# Tuning a nanobody against a bacterial YEATS domain-containing protein

The target, a bacterial YEATS domain-containing protein: MNLRLRNAWKYTGDDLWDWRVFLEDDGTGDLDEVEWVEYLLHPTFPQPRRIRKDRDSQFSLSTRGWGVFLIRAFAHTRDGEKIKLQHQLHLSYDPEEGETD

The starting binder, a 124-residue nanobody: QVQLVESGGGLVQAGGSLRLSCAASRRASEFYVMAWFRQAPGKEREFVAKIAALEGRTTYGDSVKGRFTISRDNAEYLVYLQMDSLKPEDTAVYYCAARGGFGLPGGSREYAYWGQGTQVTVSS

Predicted starting complex, target first:
């Protein structure tokens, strides 16, 4: 199964970013086999376990922050598998870079 | 929860130097925007300096630019304020602060965690 996490971000000034993490299948269609995603954020976030079920957004989680960390997630498939995923969150002060990840 | 403990305050002559330290209980210095504020008697709390989590970008209050330097040592979980060319007007209680996590009302950039402060007294 070809699944991975990616992130996009936007710098909003004052050392603060809006960012999102989402699931990608690189065109294989494997996103259609995912029922829901469980994200595990850094402990400094309130409610660091976040559930997303919106396939149309690629199970996107949008939030704000000022530091980077290893994002962990589990993709729960329609046939009952639990797939572990990890992604090193990337943020930058360069406004042109945020749209490419 | 993040706990912050300042140290290094004291009495110093004008023109002298002093280094303040802020110890964080949770490796917060690496993952938080960390800052120093100060409050003199009868005055409002004043921003002194901050250091960003990403890339260590620094920002200074106008009254301390060129004299004070904020830095951090991630290996020891410390944030420093090096204060040079001290003036009597720098006399204050100095506070270490860190921004809170996501979920502050209104997406606030306010500092959620504060130390108890350390007194700096600059004699003329």
């Amino acid at each position: 199964m070809n699944l991975r996490l990616r992130n996009a971000w936007k710098y909003t000034g004052d050392d603060l970013w809006d960012w999102r993490v989402f699931l990608e299948d690189d065109g294989t269609g494997d996103l259609d086999e995912v029922e829901w995603v469980e994200y595990l954020l850094h402990p400094t976030f309130p409610q660091p376990r976040r559930i997303r079920k919106d396939r149309d957004s690629q199970f996107s989680l949008s939030t704000r922050g000022w530091g980077v960390f290893l994002i962990r997630a589990f993709a729960h498939t329609r046939d009952g598998e639990k797939i572990k995923l990890q992604h090193q969150l990337h943020l930058s002060y360069d406004p042109e870079e945020g749209e490419t990840d | 929860q993040v706990q912050l403990v300042e140290s290094g305050g004291g009495l110093v002559q004008a023109g002298g130097s002093l280094r303040l330290s802020c110890a964080a209980s949770r490796r917060a210095s690496e993952f938080y925007v960390m800052a120093w504020f100060r409050q003199a008697p009868g005055k409002e709390r004043e921003f002194v300096a901050k250091i960003a989590a990403l890339e260590g970008r620094t920002t200074y209050g106008d009254s301390v630019k060129g004299r004070f330097t904020i830095s951090r040592d991630n290996a020891e979980y410390l944030v420093y304020l090096q204060m040079d060319s001290l003036k009597p007007e720098d006399t204050a209680v100095y506070y270490c602060a860190a921004r809170g996590g996501f979920g502050l009302p209104g997406g606030s950039r306010e500092y959620a965690y504060w130390g108890q402060g350390t007194q700096v007294t600059v004699s003329s």

The target site combines strand residues L16, W17, R64 and G65 with loop residues D14, D15, H42, T44–P46, W66–F69, L91 and Y93. It offers an acidic pair and several aromatic surfaces. Numbering is sequential along each chain, not by an antibody scheme.

Nothing here is measured: all structures and effects on binding are computed. Each round makes substitutions in the working design, the best binder so far.

## Round 1: R99L

Does R99L deserve priority? No, predicted binding falls. In CDR3, R99 forms a salt bridge and a hydrogen bond with target D14 and rests against W66. Leucine can supply neither polar interaction, and the variant has no reliable pose.

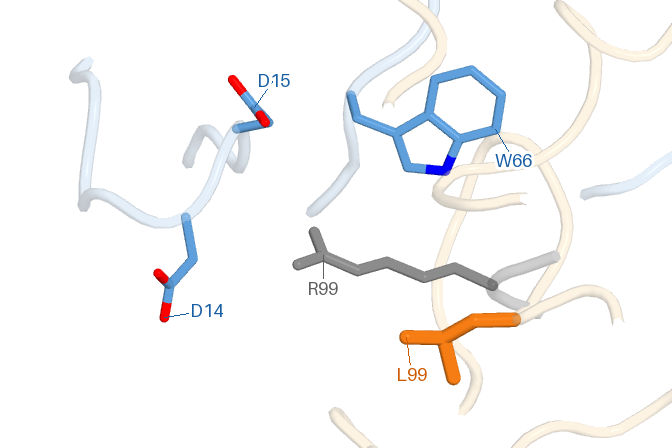
R99L beside target D14, D15 and W66, with the old side chain gray, the new one orange and target residues blue. Throughout, dashed lines are the polar contacts of just the one model drawn; the text follows the consensus of the predictions, so the two can differ.

## Round 2: K50Y and G107Y

Do K50Y and G107Y strengthen binding? No, it is predicted to weaken. CDR2's K50 bridges target D14 and D15, while CDR3's G107 has no lasting contact. The variant's placement is uncertain; losing the positive charge is a plausible cause.

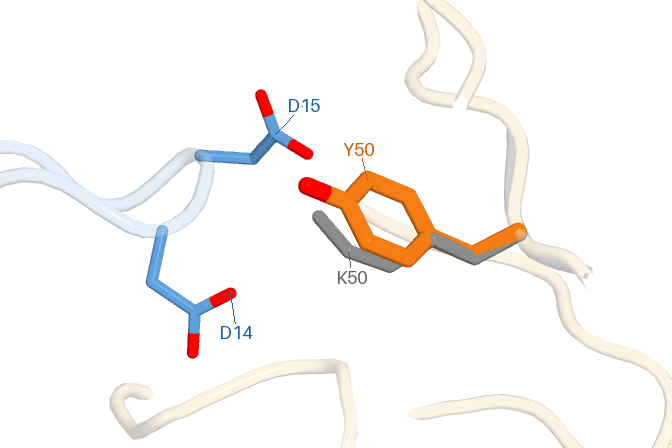
K50Y near target D14 and D15, with the variant overlaid on the earlier pose.

## Round 3: R99H and F102D

Would R99H with F102D impair recognition? Yes, according to the prediction. Mostly neutral histidine is a poor substitute for arginine beside target D14, and aspartate removes the CDR3 ring that lies against target F45 and R64. No dependable pose emerges.

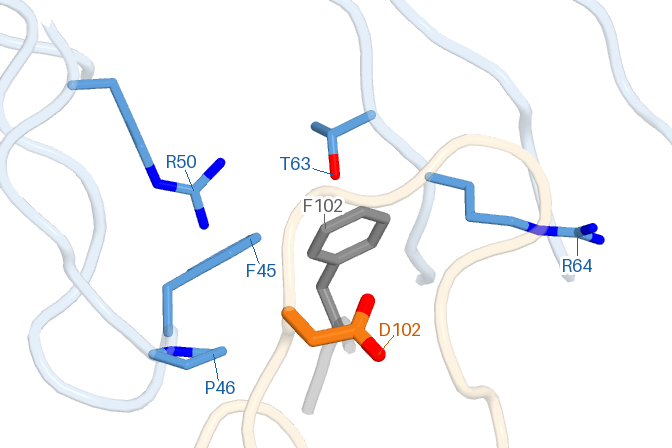
F102D with target F45, P46, R50, T63 and R64.

## Round 4: Y32D and G100A

Does the Y32D/G100A variant outperform the working design? No, it is predicted to underperform. CDR1's Y32 leans on target T44, and CDR3's G100 grazes W66. An added charge or a stiffer loop could be responsible, but the pose is too uncertain to tell.

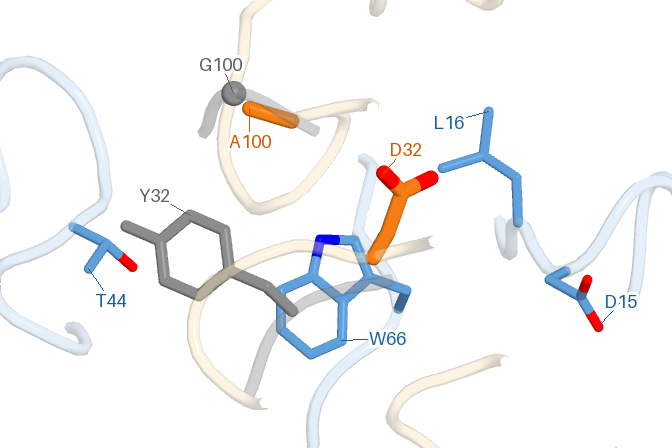
Y32D and G100A with target D15, L16, T44 and W66.

## Round 5: K50H and E55N

Is K50H with E55N worth prioritizing? No, expected binding drops. Histidine is unlikely to maintain K50's salt bridges, and asparagine shortens a CDR2 side chain that touches target Y93. The variant cannot be placed with confidence.

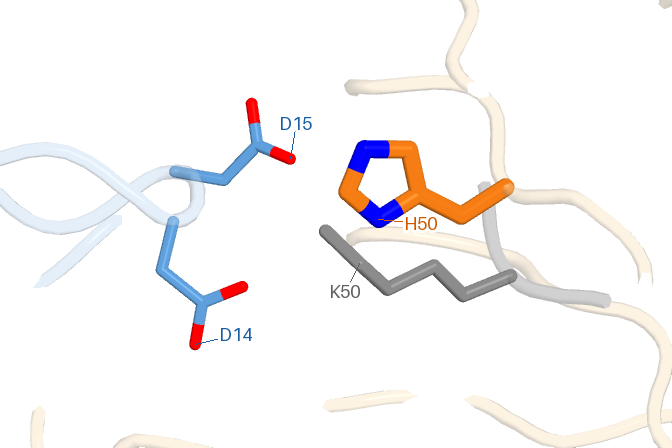
K50H beside target D14 and D15.

## Round 6: A52I and F102L

Do A52I and F102L tighten binding? No, modelled binding weakens, with no trustworthy pose. Isoleucine may crowd the spot where CDR2's A52 meets target D15, while leucine gives up the flat ring against target F45 and R64.

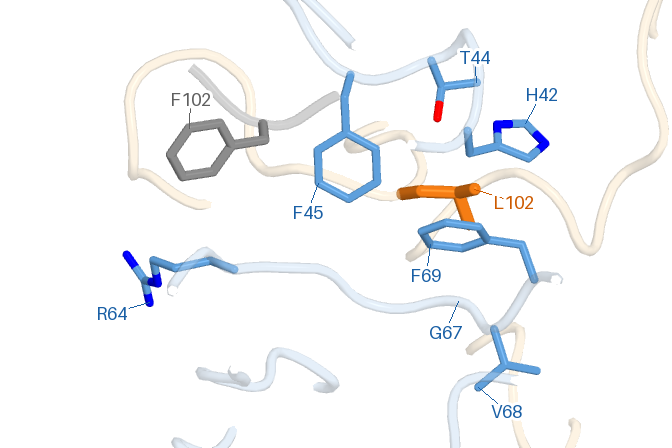
F102L near target H42, F45, R64 and F69, with the variant overlaid on the earlier pose.

## Round 7: F102P and L104Y

Would F102P with L104Y harm recognition? No, predicted recognition improves, and both substitutions enter the working design. The pose shifts. P102 keeps the contact with target F45, leaves R64, gains H42, G67 and F69, and forms a backbone hydrogen bond with W66. Where L104 had no stable partner, Y104 lies against target L16, R64 and W66.

Binder G103 gains a hydrogen bond to target T44, and binder P105 meets W66, although CDR1's F31 and Y32 lose their original contacts. Proline may shape the loop while tyrosine covers more surface, but their contributions cannot be separated.

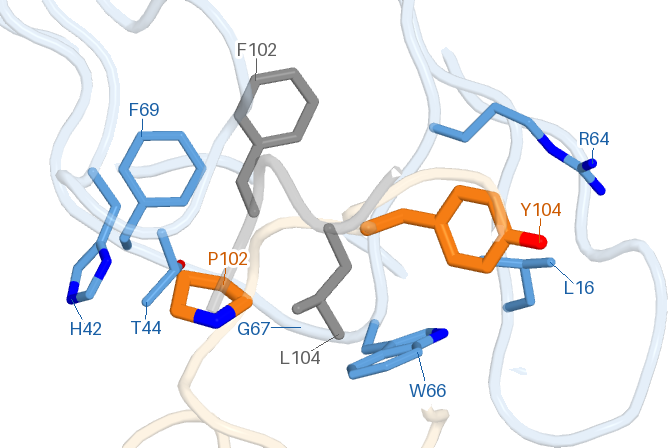
F102P and L104Y with target L16, H42, R64, W66 and F69, with the old binder overlaid on the new pose.

## Round 8: L54M and Y104F

Does L54M/Y104F beat the working design? No, they are predicted to perform alike, so neither substitution is kept. In CDR2, M54 retains leucine's contacts with target W17, L91 and Y93 and adds V68. F104 keeps tyrosine's partners, suggesting that the ring matters more than the hydroxyl.

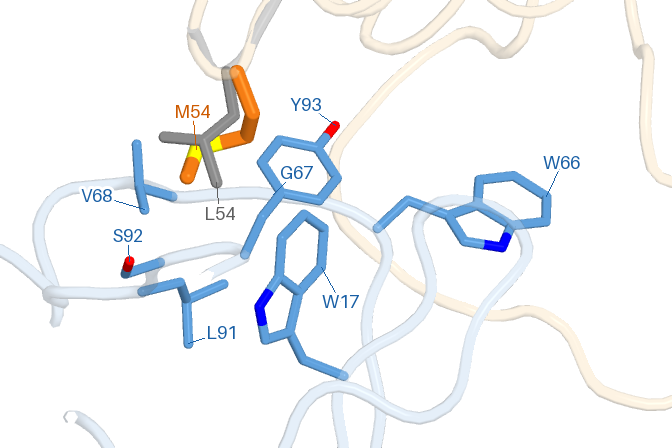
L54M among target W17, V68, L91 and Y93.

## Round 9: M34V and E110R

Should M34V with E110R take priority? Yes, predicted binding rises sharply, and both are carried forward. CDR3's E110 touches target W66 but puts a negative charge near D14; R110 forms a salt bridge with D14 instead. Turning repulsion into attraction is the likely explanation. Neither residue at CDR1 position 34 has a steady target contact, though an indirect effect remains possible.

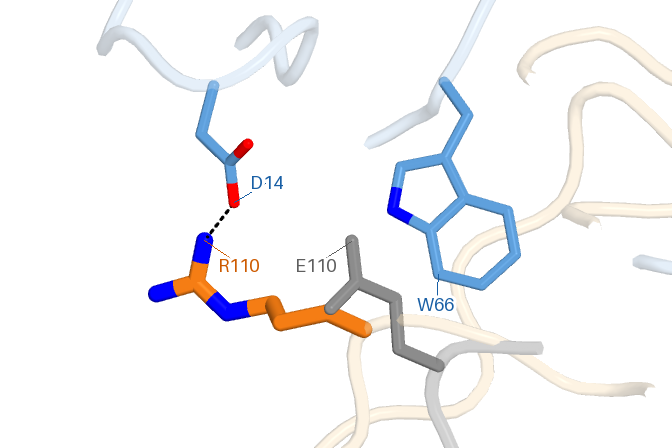
E110R beside target D14 and W66.

## Round 10: A52K

Does A52K strengthen binding? No, it is predicted to become much weaker. Alanine only brushes target D15 and Y93, whereas lysine contacts Y93 and hydrogen-bonds to it. However, binder R99 loses its salt bridge and hydrogen bond to target D14. The longer side chain seems to disrupt more than it adds.

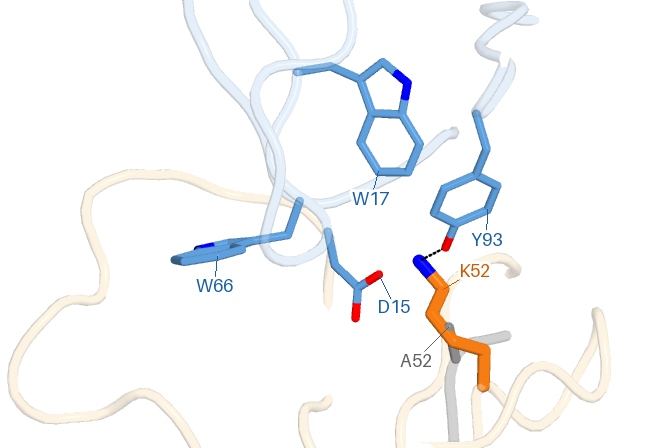
A52K with target D15, W17, W66 and Y93.

## Round 11: G101R and Y104F

Would G101R with Y104F impair recognition? Yes, severely in the model, which finds no convincing pose. CDR3's G101 skims target H42, T44 and W66, and arginine may not fit there. Since Y104F is tolerated in round 8, G101R is the likelier cause.

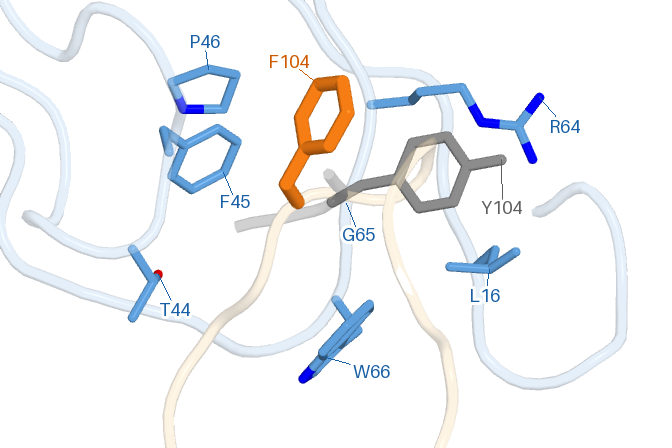
Y104F with target L16, R64, G65 and W66.

## Round 12: Y32A

Does Y32A outperform the working design? Yes, it is predicted to bind better and is kept. In the current pose, Y32 rests on target G67 and V68 and hydrogen-bonds to V68's backbone. Alanine gives these up and touches W66, while binder L54 gains contact with target V68. A small, neutral residue may let the loops settle more comfortably.

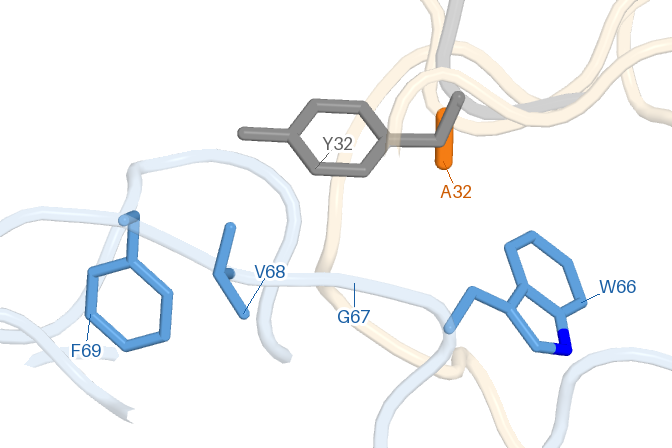
Y32A beside target W66, G67, V68 and F69.

## Round 13: K50F

Is K50F one to prioritize? No, computed binding falls steeply. Phenylalanine touches target D15 but forfeits both salt bridges, and binder V33, R99 and P102 each lose a contact. This lone substitution supports the idea that the acidic pair needs a positive partner here.

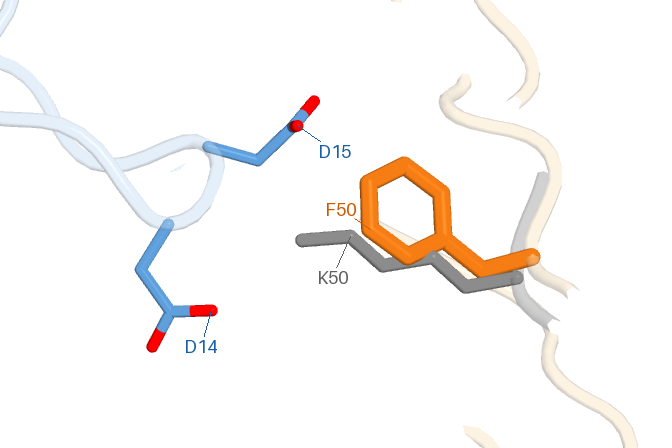
K50F beside target D14 and D15.

## Round 14: P105I and R110E

Do P105I and R110E improve binding? No, predicted binding declines. P105 sits against target W66, whereas isoleucine only grazes W66 and T44. E110 touches W66 but cannot keep the salt bridge to D14. Either loss could contribute.

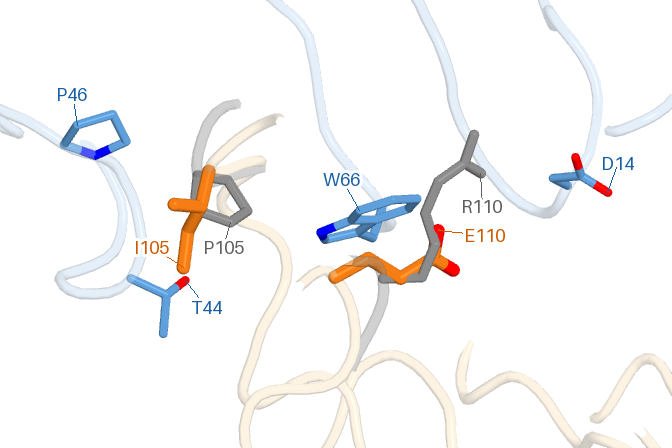
P105I and R110E with target D14, T44, P46 and W66.

## Round 15: K50R and P102R

Would K50R with P102R damage recognition? Yes, the predicted damage is large, and the pose moves. Binder R50 bridges target D15 alone. R102 hydrogen-bonds to target T44 and V68 and touches W66, but loses proline's contacts with H42, F45, G67 and F69. Binder R99 also loses its D14 salt bridge. Positive charge apparently needs the matching geometry.

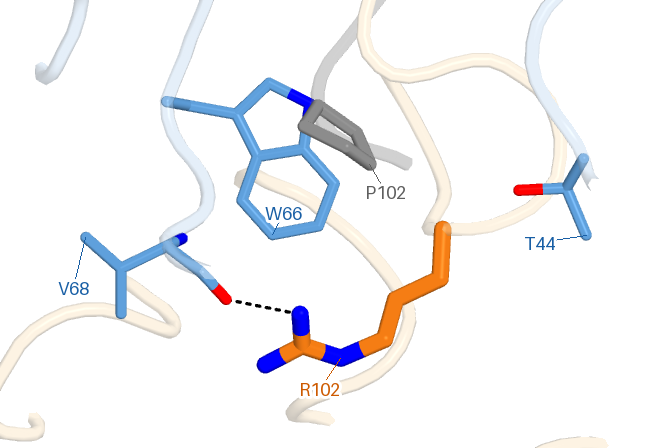
P102R with target T44, W66 and V68, with the old binder overlaid on the new pose.

## Round 16: Y104G and R110E

Does Y104G/R110E surpass the working design? No, it is predicted to do far worse. Glycine removes the ring covering target L16, R64, G65 and W66, and E110 finds no steady partner. Binder R109 picks up a salt bridge to target D14, apparently too little to compensate.

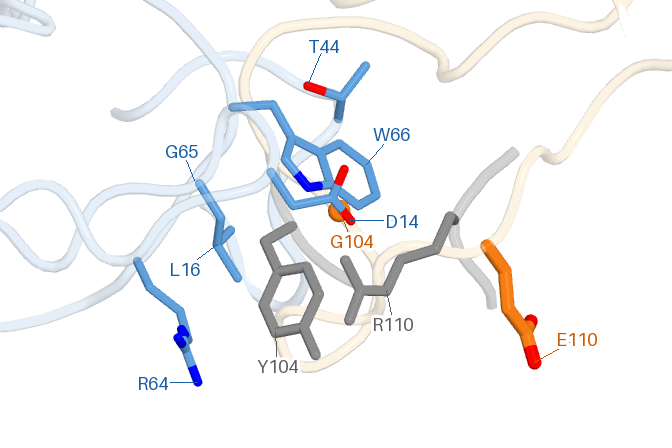
Y104G and R110E with target D14, L16, R64 and W66.

## Round 17: G101L and G103L

Should G101L with G103L be prioritized? No, expected binding drops greatly. L101 makes no lasting contact. L103 keeps the backbone hydrogen bond to target T44 and adds contacts with H42, W66, G67 and F69. But the pose shifts, and binder K50 and R99 both lose their salt bridges to target D14. Extra bulk may pull the binder out of register.

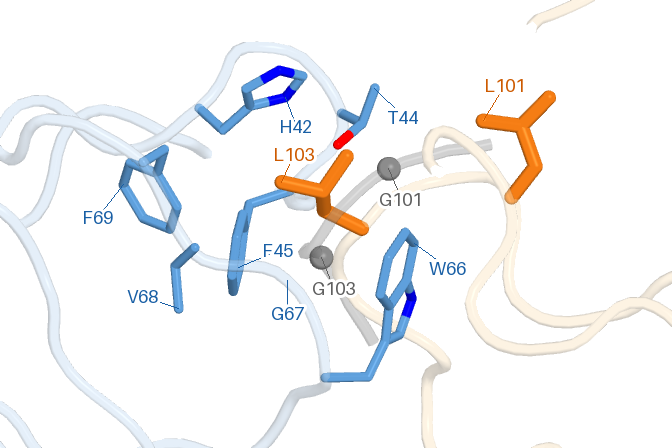
G101L and G103L with target H42, T44, W66, G67 and F69.

## The final design

The best design comes from round 12 and carries Y32A, M34V, F102P, L104Y and E110R. It is predicted to bind far better than the start, with a confidently modelled interface.

Its sequence: QVQLVESGGGLVQAGGSLRLSCAASRRASEFAVVAWFRQAPGKEREFVAKIAALEGRTTYGDSVKGRFTISRDNAEYLVYLQMDSLKPEDTAVYYCAARGGPGYPGGSRRYAYWGQGTQVTVSS

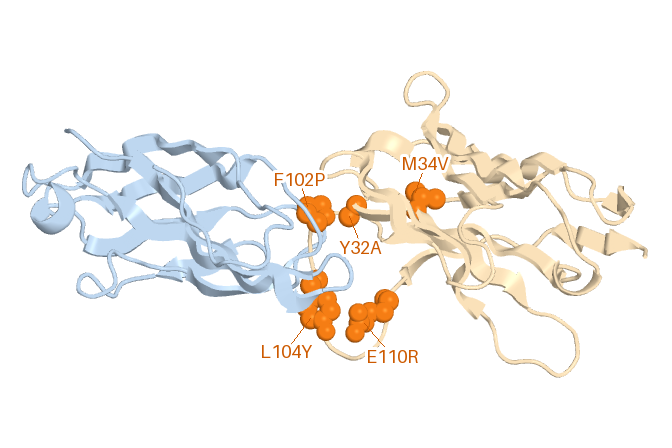
The final complex, with the target pale blue, the binder pale orange and side chains that differ from the start as orange spheres.

## What this target wants

The predictions favor positive charge around target D14 and D15, supplied by binder K50, R99 and R110. Around target W66, they favor a compact CDR3 with prolines at 102 and 105, glycines at 101 and 103, and an aromatic ring at 104, along with a small, neutral residue at CDR1 position 32. At binder position 54, leucine or methionine suits the hydrophobic patch of target W17, V68, L91 and Y93.

They disfavor neutral replacements at binder positions 50 and 99, an acid at 110, and bulk at 52, 101 or 103, though several of these changes are seen only in pairs. Above all, they disfavor new contacts that come at the cost of the salt bridges to target D14.